Shaping a nanobody against a VirB7 lipoprotein

The starting design is a 125-residue nanobody that sets its CDR2 and CDR3 loops against a surface made largely of strands. Its target is the putative type IV secretion lipoprotein VirB7 from Dysgonomonas hofstadii. Every structure and outcome here is computed, with designs judged at their predicted interface, and nothing is measured.

Target: MKKYILIFSILAILTACDKDPVEFVYSLHCIVVDQDGNDLLNPDTQGAIEISKIEIYYLKNGEFSKYYDRNLDSPKGYRVSKHELDDDHEYKCTFFLSPYEEYKGKKTLTIVKWNENESDTIVSEIHKDGGLAITTNFELNGSSDIEWIASRTFKLVKKR

Starting nanobody: QVQLVESGGGSVQAGGSLRLSCAASGNTFSLNVMGWFRQGPGKEREGVASIFRNANITYYTDSVKGRFTISQDNAKNTIYLQMNSLKPEDTAMYFCAGGSGFEGSLLSPKLYDYWGRGTQVTVSS

Here is the predicted structure of the unmutated complex.
């Protein structure tokens, strides 16, 4: 007696492939010093930046909005950390650049507000290749003349 | 605290050009944004062009893109509006504005704490 139970097309589902994972590299790091080289991210420095008051703004939908996402480890879009290496006891600010390509057609615009009187503006582009999306072609305060001290790490000098 | 003084308004034929200037004085170090607004007869004040001063970031309302250029001279605390290819619908009182805030639209009056008295621009057909 030959009766199939009708085999439903149990697909060997080609699971509807999600697009390949996209790796995102949108972070930058900076050190912030005064004109004498004192670390302004170190809370013990006279005239230091008040870390808890740093704010990140993105241009989105024709508006600058303060970044906040309570669901992330760094909900304000930045982190200041101390790196203690044999020769390096520096505080660094890590922040995430805007993913919104709304400035001059293809560019992103991020503002780091250090306090009521001091801010820095970063314009970037997003390069996509394969599974990678990475911010590139940086301008700091309208200039591509950026003092890079390492890959994706630059130096800011603030007068004090 | 901050005073803003516009100049350069006047009358011009359609297709002509004008250059507006706005000099800021007083406690100007807190002016993060400056911009040009306009108000035509019976209309609400609208944003025309804005500049984020420390980075020379510019933003324009759609109707003036390609015709108007905002610029600045930070040494003089002055912004400019070069208006080319003027049309009768550009006729308005033009106001310079300055503010310390970032949050919101750069073309929204809400970002701006200080206002000039305005300069009239009249474009005849």
């Amino acid at each position: 007696m030959k009766k199939y139970i009708l085999i439903f097309s149990i697909l060997a589902i080609l699971t509807a492939c999600d697009k390949d994972p996209v790796e995102f590299v949108y972070s930058l790091h900076c050190i912030v010093v005064d004109q004498d080289g004192n670390d302004l991210l170190n809370p013990d420095t006279q005239g230091a930046i008040e870390i808890s008051k740093i704010e990140i703004y993105y241009l989105k939908n024709g508006e600058f909005s303060k970044y906040y996402d309570r669901n992330l480890d760094s909900p304000k879009g930045y982190r200041v950390s101390k790196h203690e290496l044999d020769d390096d006891h520096e505080y660094k600010c890590t922040f995430f650049l805007s993913p919104y390509e709304e400035y001059k057609g293809k560019k992103t615009l991020t503002i780091v507000k250090w306090n009521e009187n001091e801010s820095d503006t970063i314009v970037s582009e997003i390069h996509k290749d394969g599974g990678l999306a990475i911010t590139t072609n940086f301008e700091l305060n309208g200039s591509s003349d950026i003092e890079w001290i390492a890959s994706r790490t630059f130096k800011l000098v603030k007068k004090r | 605290q901050v005073q803003l003084v516009e100049s350069g308004g006047g009358s011009v034929q359609a297709g002509g050009s004008l250059r507006l200037s706005c000099a800021a004085s007083g406690n100007t170090f807190s002016l993060n944004v400056m911009g040009w607004f306009r108000q035509g007869p019976g209309k609400e004040r609208e944003g025309v062009a804005s500049i984020f001063r420390n980075a020379n970031i510019t933003y324009y309302t759609d109707s003036v893109k390609g015709r108007f250029t905002i610029s600045q001279d930070n040494a003089k605390n002055t912004i400019y509006l070069q208006m080319n290819s003027l049309k009768p619908e550009d006729t308005a009182m033009y106001f310079c504005a300055g503010g310390s805030g970032f949050e919101g639209s750069l073309l929204s009056p809400k970002l701006y704490d200080y206002w000039g008295r305005g300069t009239q621009v009249t474009v005849s057909s």

Numbering runs sequentially along each chain, without an antibody scheme. In CDR2, Phe52, Ala55 and Ile57 rest on a target patch that includes Leu109, Ile111 and Thr121, while Asn54 hydrogen bonds to target Ser119. In CDR3, Phe102 lies against target Tyr57, Ile111 and Lys113, and Gly104 bonds backbone to backbone with target Phe64. Each trial edits the best nanobody so far, the incumbent, and is compared with it.

We begin in CDR1 with Phe29Ser and Asn32His. Phe29 has no steady contact with the target, and Asn32 only grazes target Glu116. The pair is computed to be favorable, and both edits stay. Ser29 makes no steady contact either, while His32 brushes target Glu116, Asn117 and Ser119. Binder Thr58 and Glu103 lose contacts, so the contacts do not readily explain the gain.

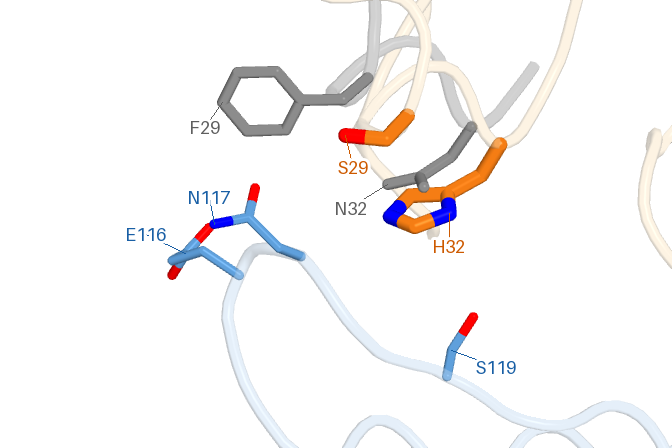
Asn32His and Phe29Ser near target Glu116, Asn117 and Ser119, with old side chains gray, new ones orange and target residues blue. Here and below, any dashes link polar atoms that lie close in one sampled model; only those that persist from model to model count as bonds in the text.

The second trial makes Thr58Leu and Tyr59Thr in CDR2. Thr58 lightly touches target Tyr103, and Tyr59 leans on target Leu59. Predicted affinity is much lower, and the incumbent stands. The nanobody no longer finds a reliable placement, so we have no new contacts to read and cannot tell which edit is responsible.

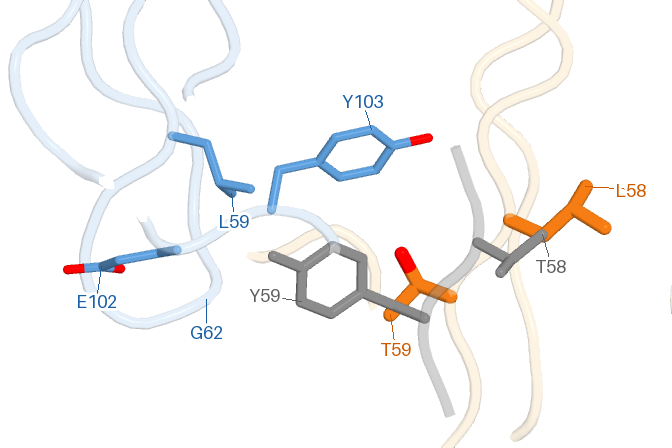
Tyr59Thr and Thr58Leu with target Leu59, Gly62, Glu102 and Tyr103.

Next comes Phe52Leu alone, replacing a ring that sits on target Ile111 and Thr121. The edit is predicted to stabilize the complex and is kept. Leu52 meets target Phe64 and Ile111, and hydrogen bonds appear from binder Ser29, His32 and Asn54 to target Asn117, the Glu116 backbone and Ser119, respectively. A smaller hydrophobic side chain probably lets the neighboring polar groups settle closer.

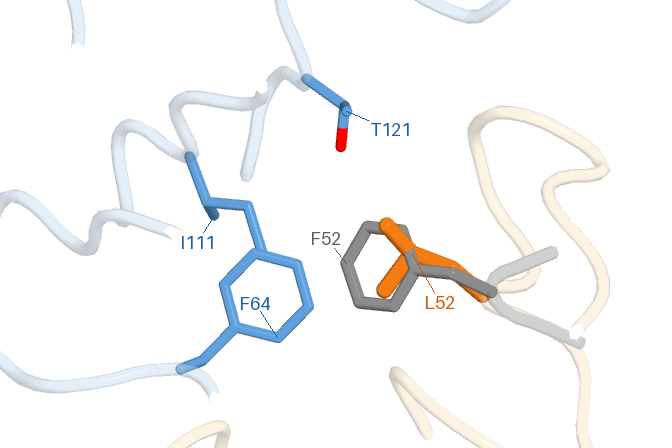
Phe52Leu with target Phe64, Ile111 and Thr121.

In CDR3, the fourth trial pairs Glu103Gln with Leu111Phe. Glu103 lies along target Ser65 and bonds to the backbone of target Lys66, while Leu111 has no lasting target contact. Predicted affinity is higher, and both edits carry forward. Gln103 bonds to the backbones of target Phe64 and Lys66, binder His32 gains a bond to target Ser119, and Phe111 stays clear of the interface. An amide can donate as well as accept hydrogen bonds, which may suit an exposed strand edge, though the edits are not tested separately.

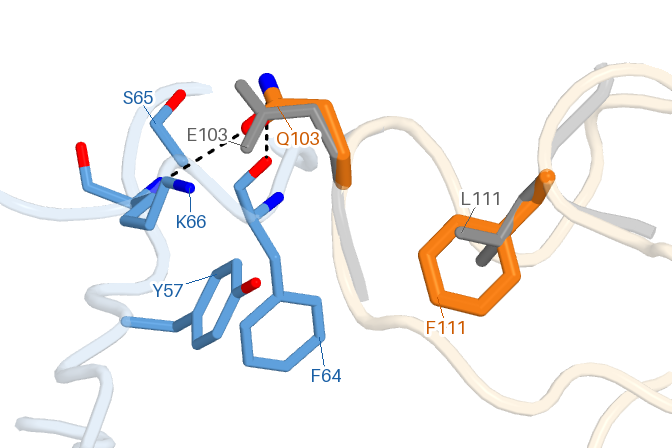
Glu103Gln and Leu111Phe with target Tyr57, Phe64, Ser65 and Lys66.

Now consider Tyr59Gln with Phe102Met. Tyr59 by this point only skims target Leu59, Phe64, Tyr103 and Leu109, whereas Phe102 nestles among target Tyr57, Ile111, Lys113 and Ser119. The combination is computed to be strongly unfavorable and is dropped. Gln59 remains peripheral, and Met102 retains only target Tyr57 and Ile111. The likelier cause is that a flexible chain covers this patch less well than a flat ring.

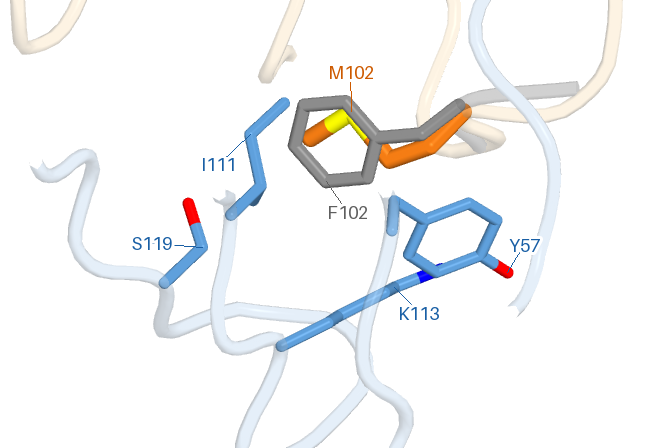
Phe102Met with target Tyr57, Ile111, Lys113 and Ser119.

The sixth trial is Ala55Gln, where the alanine's methyl group tucks against target Thr121 and Asn141. This is predicted to destabilize the complex greatly, so alanine stays. The nanobody shifts, Gln55 lands on target Leu109, and CDR1 loses its bonds to target Glu116 and Asn117. New contacts at binder Leu52 and Tyr59 do not compensate. There seems to be too little room for a long side chain.

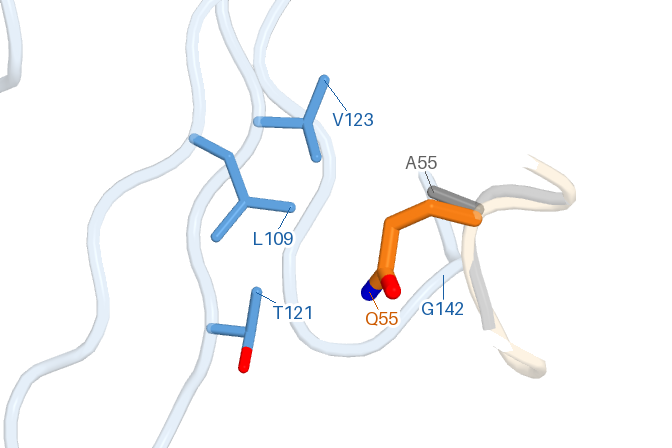
Ala55Gln, with the old binder laid onto the new pose, beside target Leu109, Thr121, Val123 and Gly142.

Then we have Tyr59Val and Ser100Lys. Tyr59 has just those glancing contacts, and Ser100 bonds through its backbone to target Lys113. The result is computed to be favorable and becomes the incumbent. Lys100 preserves the backbone bond and adds a salt bridge to target Glu116, while Val59 has no steady target contact. The charge pairing is the plausible source of the gain, although it is not isolated, and the tyrosine appears dispensable.

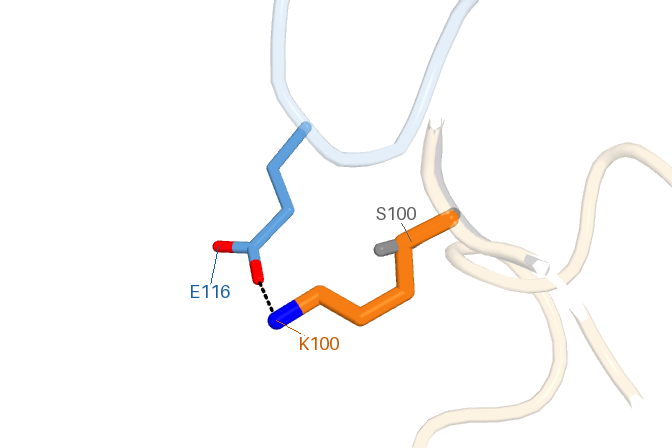
Ser100Lys with target Glu116.

The eighth trial makes Leu52Ser and Ile57Gly. Leu52 now rests on target Thr121, and Ile57 on target Tyr103 and Leu109. Predicted affinity falls sharply, and neither edit is kept. No dependable binding arrangement emerges. Removing both hydrophobic side chains presumably strips CDR2 of its grip on a largely nonpolar patch.

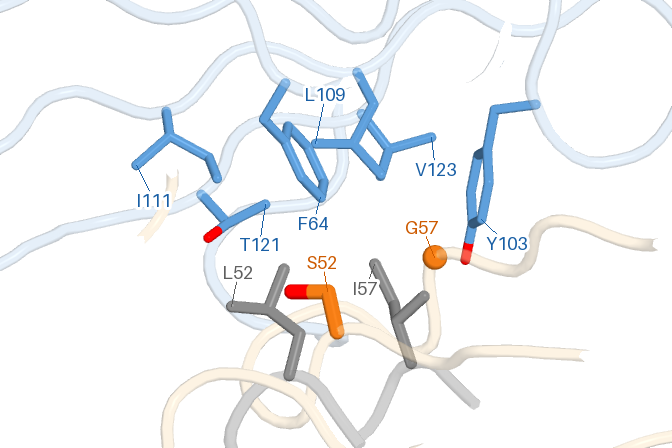
Ile57Gly and Leu52Ser with target Phe64, Tyr103, Leu109, Ile111, Thr121 and Val123.

Back in CDR3, we try Gly101Asp and Phe102Tyr. Gly101 grazes target Lys113, and Phe102 occupies its patch around target Tyr57 and Ile111. The pair is predicted to destabilize the complex severely and is set aside. Asp101 forms no salt bridge with the lysine. Tyr102 keeps the ring's contacts and adds a bond to target Ser119, but binder His32 loses its close fit against that serine, and binder Asn27 loses a bond to target Asn117. The hydroxyl may crowd CDR1, or the loop may need its glycine.

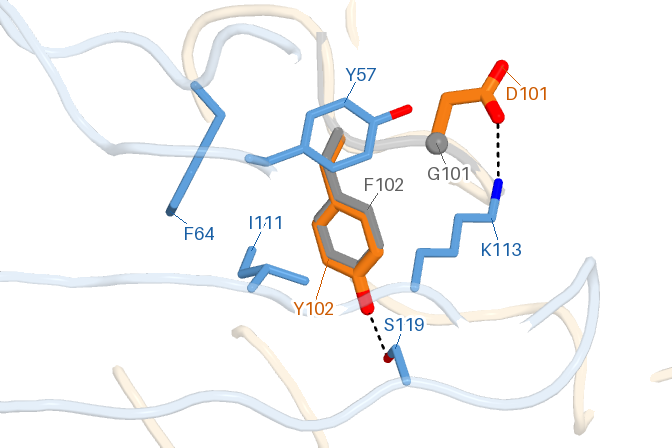
Phe102Tyr and Gly101Asp with target Tyr57, Phe64, Ile111, Lys113 and Ser119.

The tenth trial combines His32Ala and Gly104Ala. His32 now lies along target Asn117, Glu118 and Ser119, bonding to that serine and the Glu116 backbone. Gly104 makes the backbone bond to target Phe64. These edits are computed to be highly unfavorable and are discarded. Ala32 loses hold of the target, Ala104 trades the backbone bond for contact with target Tyr57, and the nanobody shifts. CDR3 picks up contacts, but CDR1 releases target Asn117. Either lost anchor could account for the result.

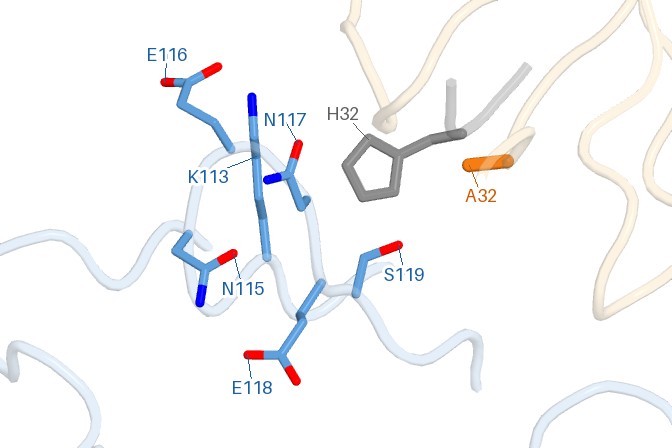
His32Ala with target Lys113, Asn115, Glu116, Asn117, Glu118 and Ser119.

His32Asn and Gly104Asn put amides at the same two positions, replacing the contacts with target Glu116 through Ser119 and with Phe64. Predicted affinity is far lower, and the incumbent remains. The nanobody again moves, with Asn32 making no steady contact and Asn104 bonding to target Tyr57 instead. Asparagine may lack histidine's reach, and a side chain at binder position 104 may obstruct the backbone pairing.

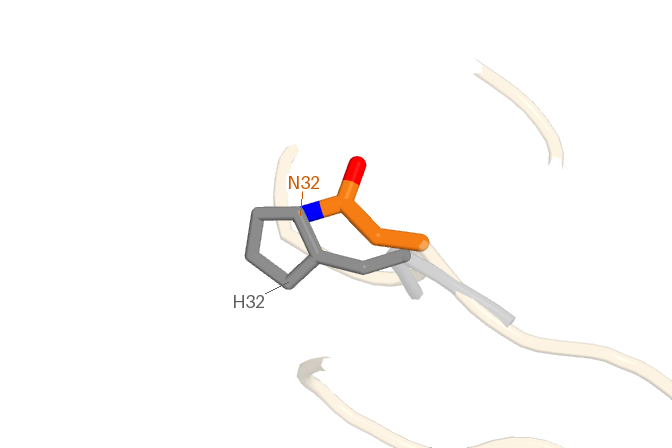
His32Asn, with the old binder laid onto the new pose and no target residue close enough to draw.

In the twelfth trial the edits are Ala55Leu and Phe111Leu. Ala55 fits against target Thr121 and Asn141, while Phe111 just brushes target Phe64. The change is computed to be very unfavorable and is not retained, and the complex has no trustworthy pose. Earlier designs bind in the model with leucine at binder position 111, so suspicion falls on bulk at 55, as with glutamine.

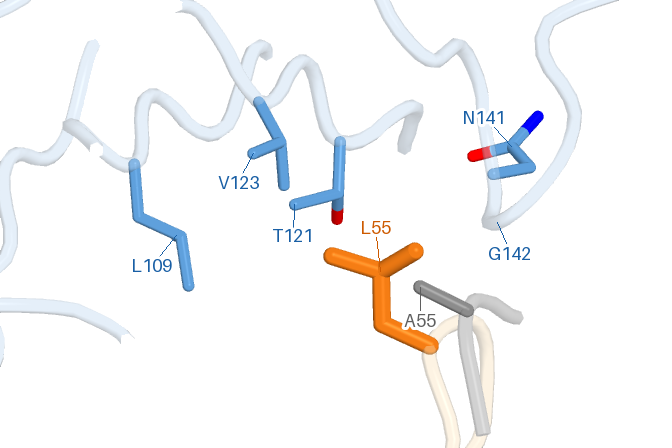
Ala55Leu with target Leu109, Thr121, Val123, Asn141 and Gly142.

Asn54Gln comes with Gly104Lys. Asn54 hydrogen bonds to target Ser119, Thr121 and Asn141, and Gly104 pairs with target Phe64. Together they are predicted to destabilize the complex heavily, and both are dropped. The model cannot place the nanobody with confidence. An extra methylene could push the amide past its partners, and lysine could block the backbone's approach.

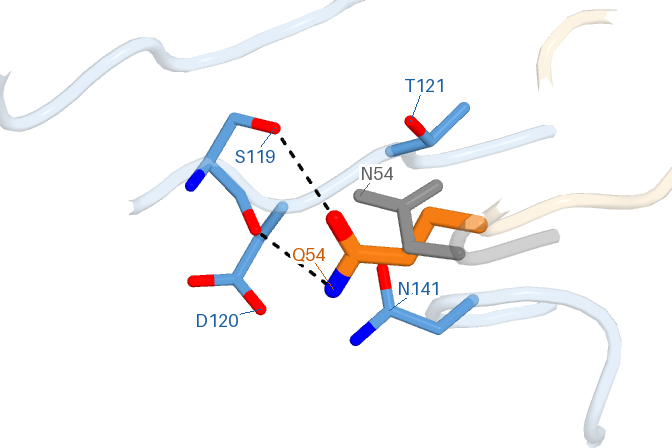
Asn54Gln with target Ser119, Asp120, Thr121 and Asn141.

The fourteenth trial changes one residue, Phe102Ile, at the ring lying against target Tyr57, Ile111, Lys113 and Ser119. Predicted affinity drops steeply, so phenylalanine stays. Ile102 keeps most of those neighbors and gains target Phe64 but loses Ser119, and binder Gln103 slips off target Ser65. Such modest contact changes hardly explain the size of the loss, which suggests that the flat aromatic shape matters beyond hydrophobicity.

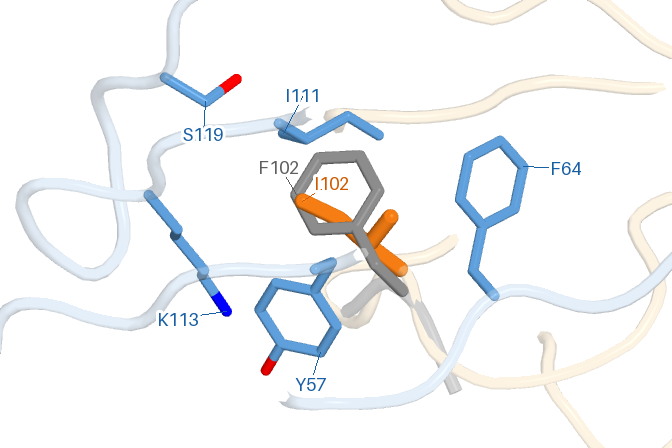
Phe102Ile with target Tyr57, Phe64, Ile111, Lys113 and Ser119.

We turn to His32Ser and Ile57Leu. His32 spans target Glu116 through Ser119, and Ile57 sits on target Tyr103 and Leu109. This pair is computed to be deeply unfavorable and is left behind. Leu57 keeps the same partners, but Ser32 has no steady contact, and bonds from CDR1 to target Asn117 and from Lys100 to target Lys113 disappear. That points toward the missing histidine, whose three replacements all lose contact, though none is tested alone.

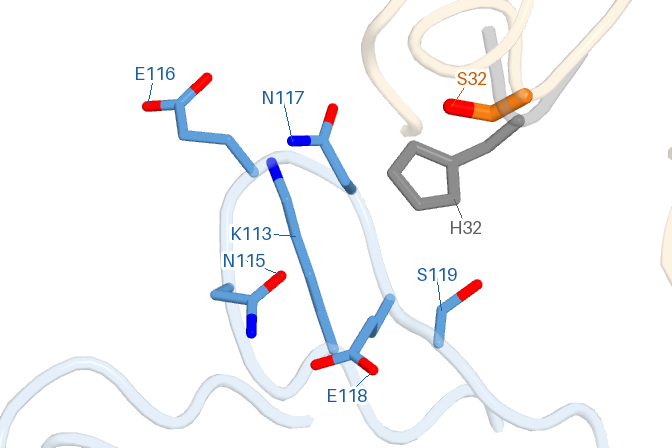
His32Ser with target Lys113, Asn115, Glu116, Asn117, Glu118 and Ser119.

The sixteenth trial makes Ser30Asn and Phe102Ala. Ser30 lightly touches target Glu116 and Asn117, and Phe102 covers its patch around target Tyr57 and Ile111. The edits are predicted to destabilize the complex drastically and are not kept. No convincing pose remains. Given the other replacements at binder position 102, losing the ring is the likelier cause.

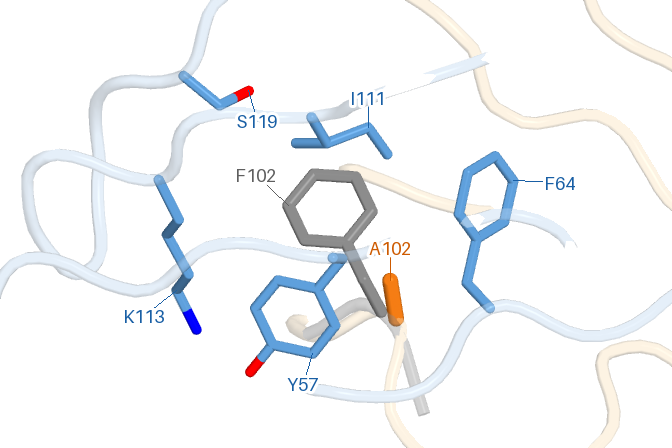
Phe102Ala with target Tyr57, Phe64, Ile111, Lys113 and Ser119.

The best design overall is the one from the seventh trial, carrying Phe29Ser, Asn32His, Phe52Leu, Tyr59Val, Ser100Lys, Glu103Gln and Leu111Phe. Its interface is modelled with confidence, and its predicted affinity is far higher than the starting design's.

Final nanobody: QVQLVESGGGSVQAGGSLRLSCAASGNTSSLHVMGWFRQGPGKEREGVASILRNANITVYTDSVKGRFTISQDNAKNTIYLQMNSLKPEDTAMYFCAGGKGFQGSLLSPKFYDYWGRGTQVTVSS

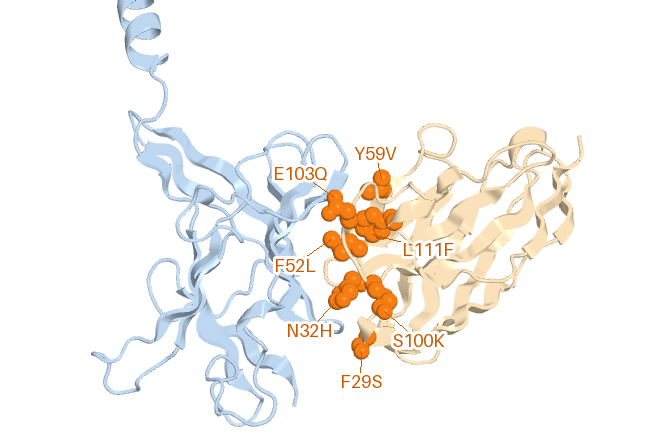
The whole final complex, with the target pale blue, the binder pale orange and side chains that differ from the start as orange spheres.

What does this target want? The predictions favor a binder that engages it with all three loops. In CDR1, they favor histidine at 32 along target Glu116 through Ser119, with polar Asn27 and Ser29 bonding to target Asn117. In CDR2, they favor leucine over phenylalanine at 52, a short amide at 54, a small alanine at 55, and a branched hydrophobic residue at 57 against target Tyr103 and Leu109. In CDR3, they favor lysine at 100 opposite target Glu116, phenylalanine at 102 against target Tyr57 and Ile111, and glutamine at 103 and glycine at 104 along the target's Phe64 to Lys66 strand.

The clearest things to avoid, from single edits, are a long side chain at binder position 55 and loss of the ring at 102. Paired edits also caution against shrinking His32, stripping the hydrophobic side chains from CDR2, or adding any side chain at 104.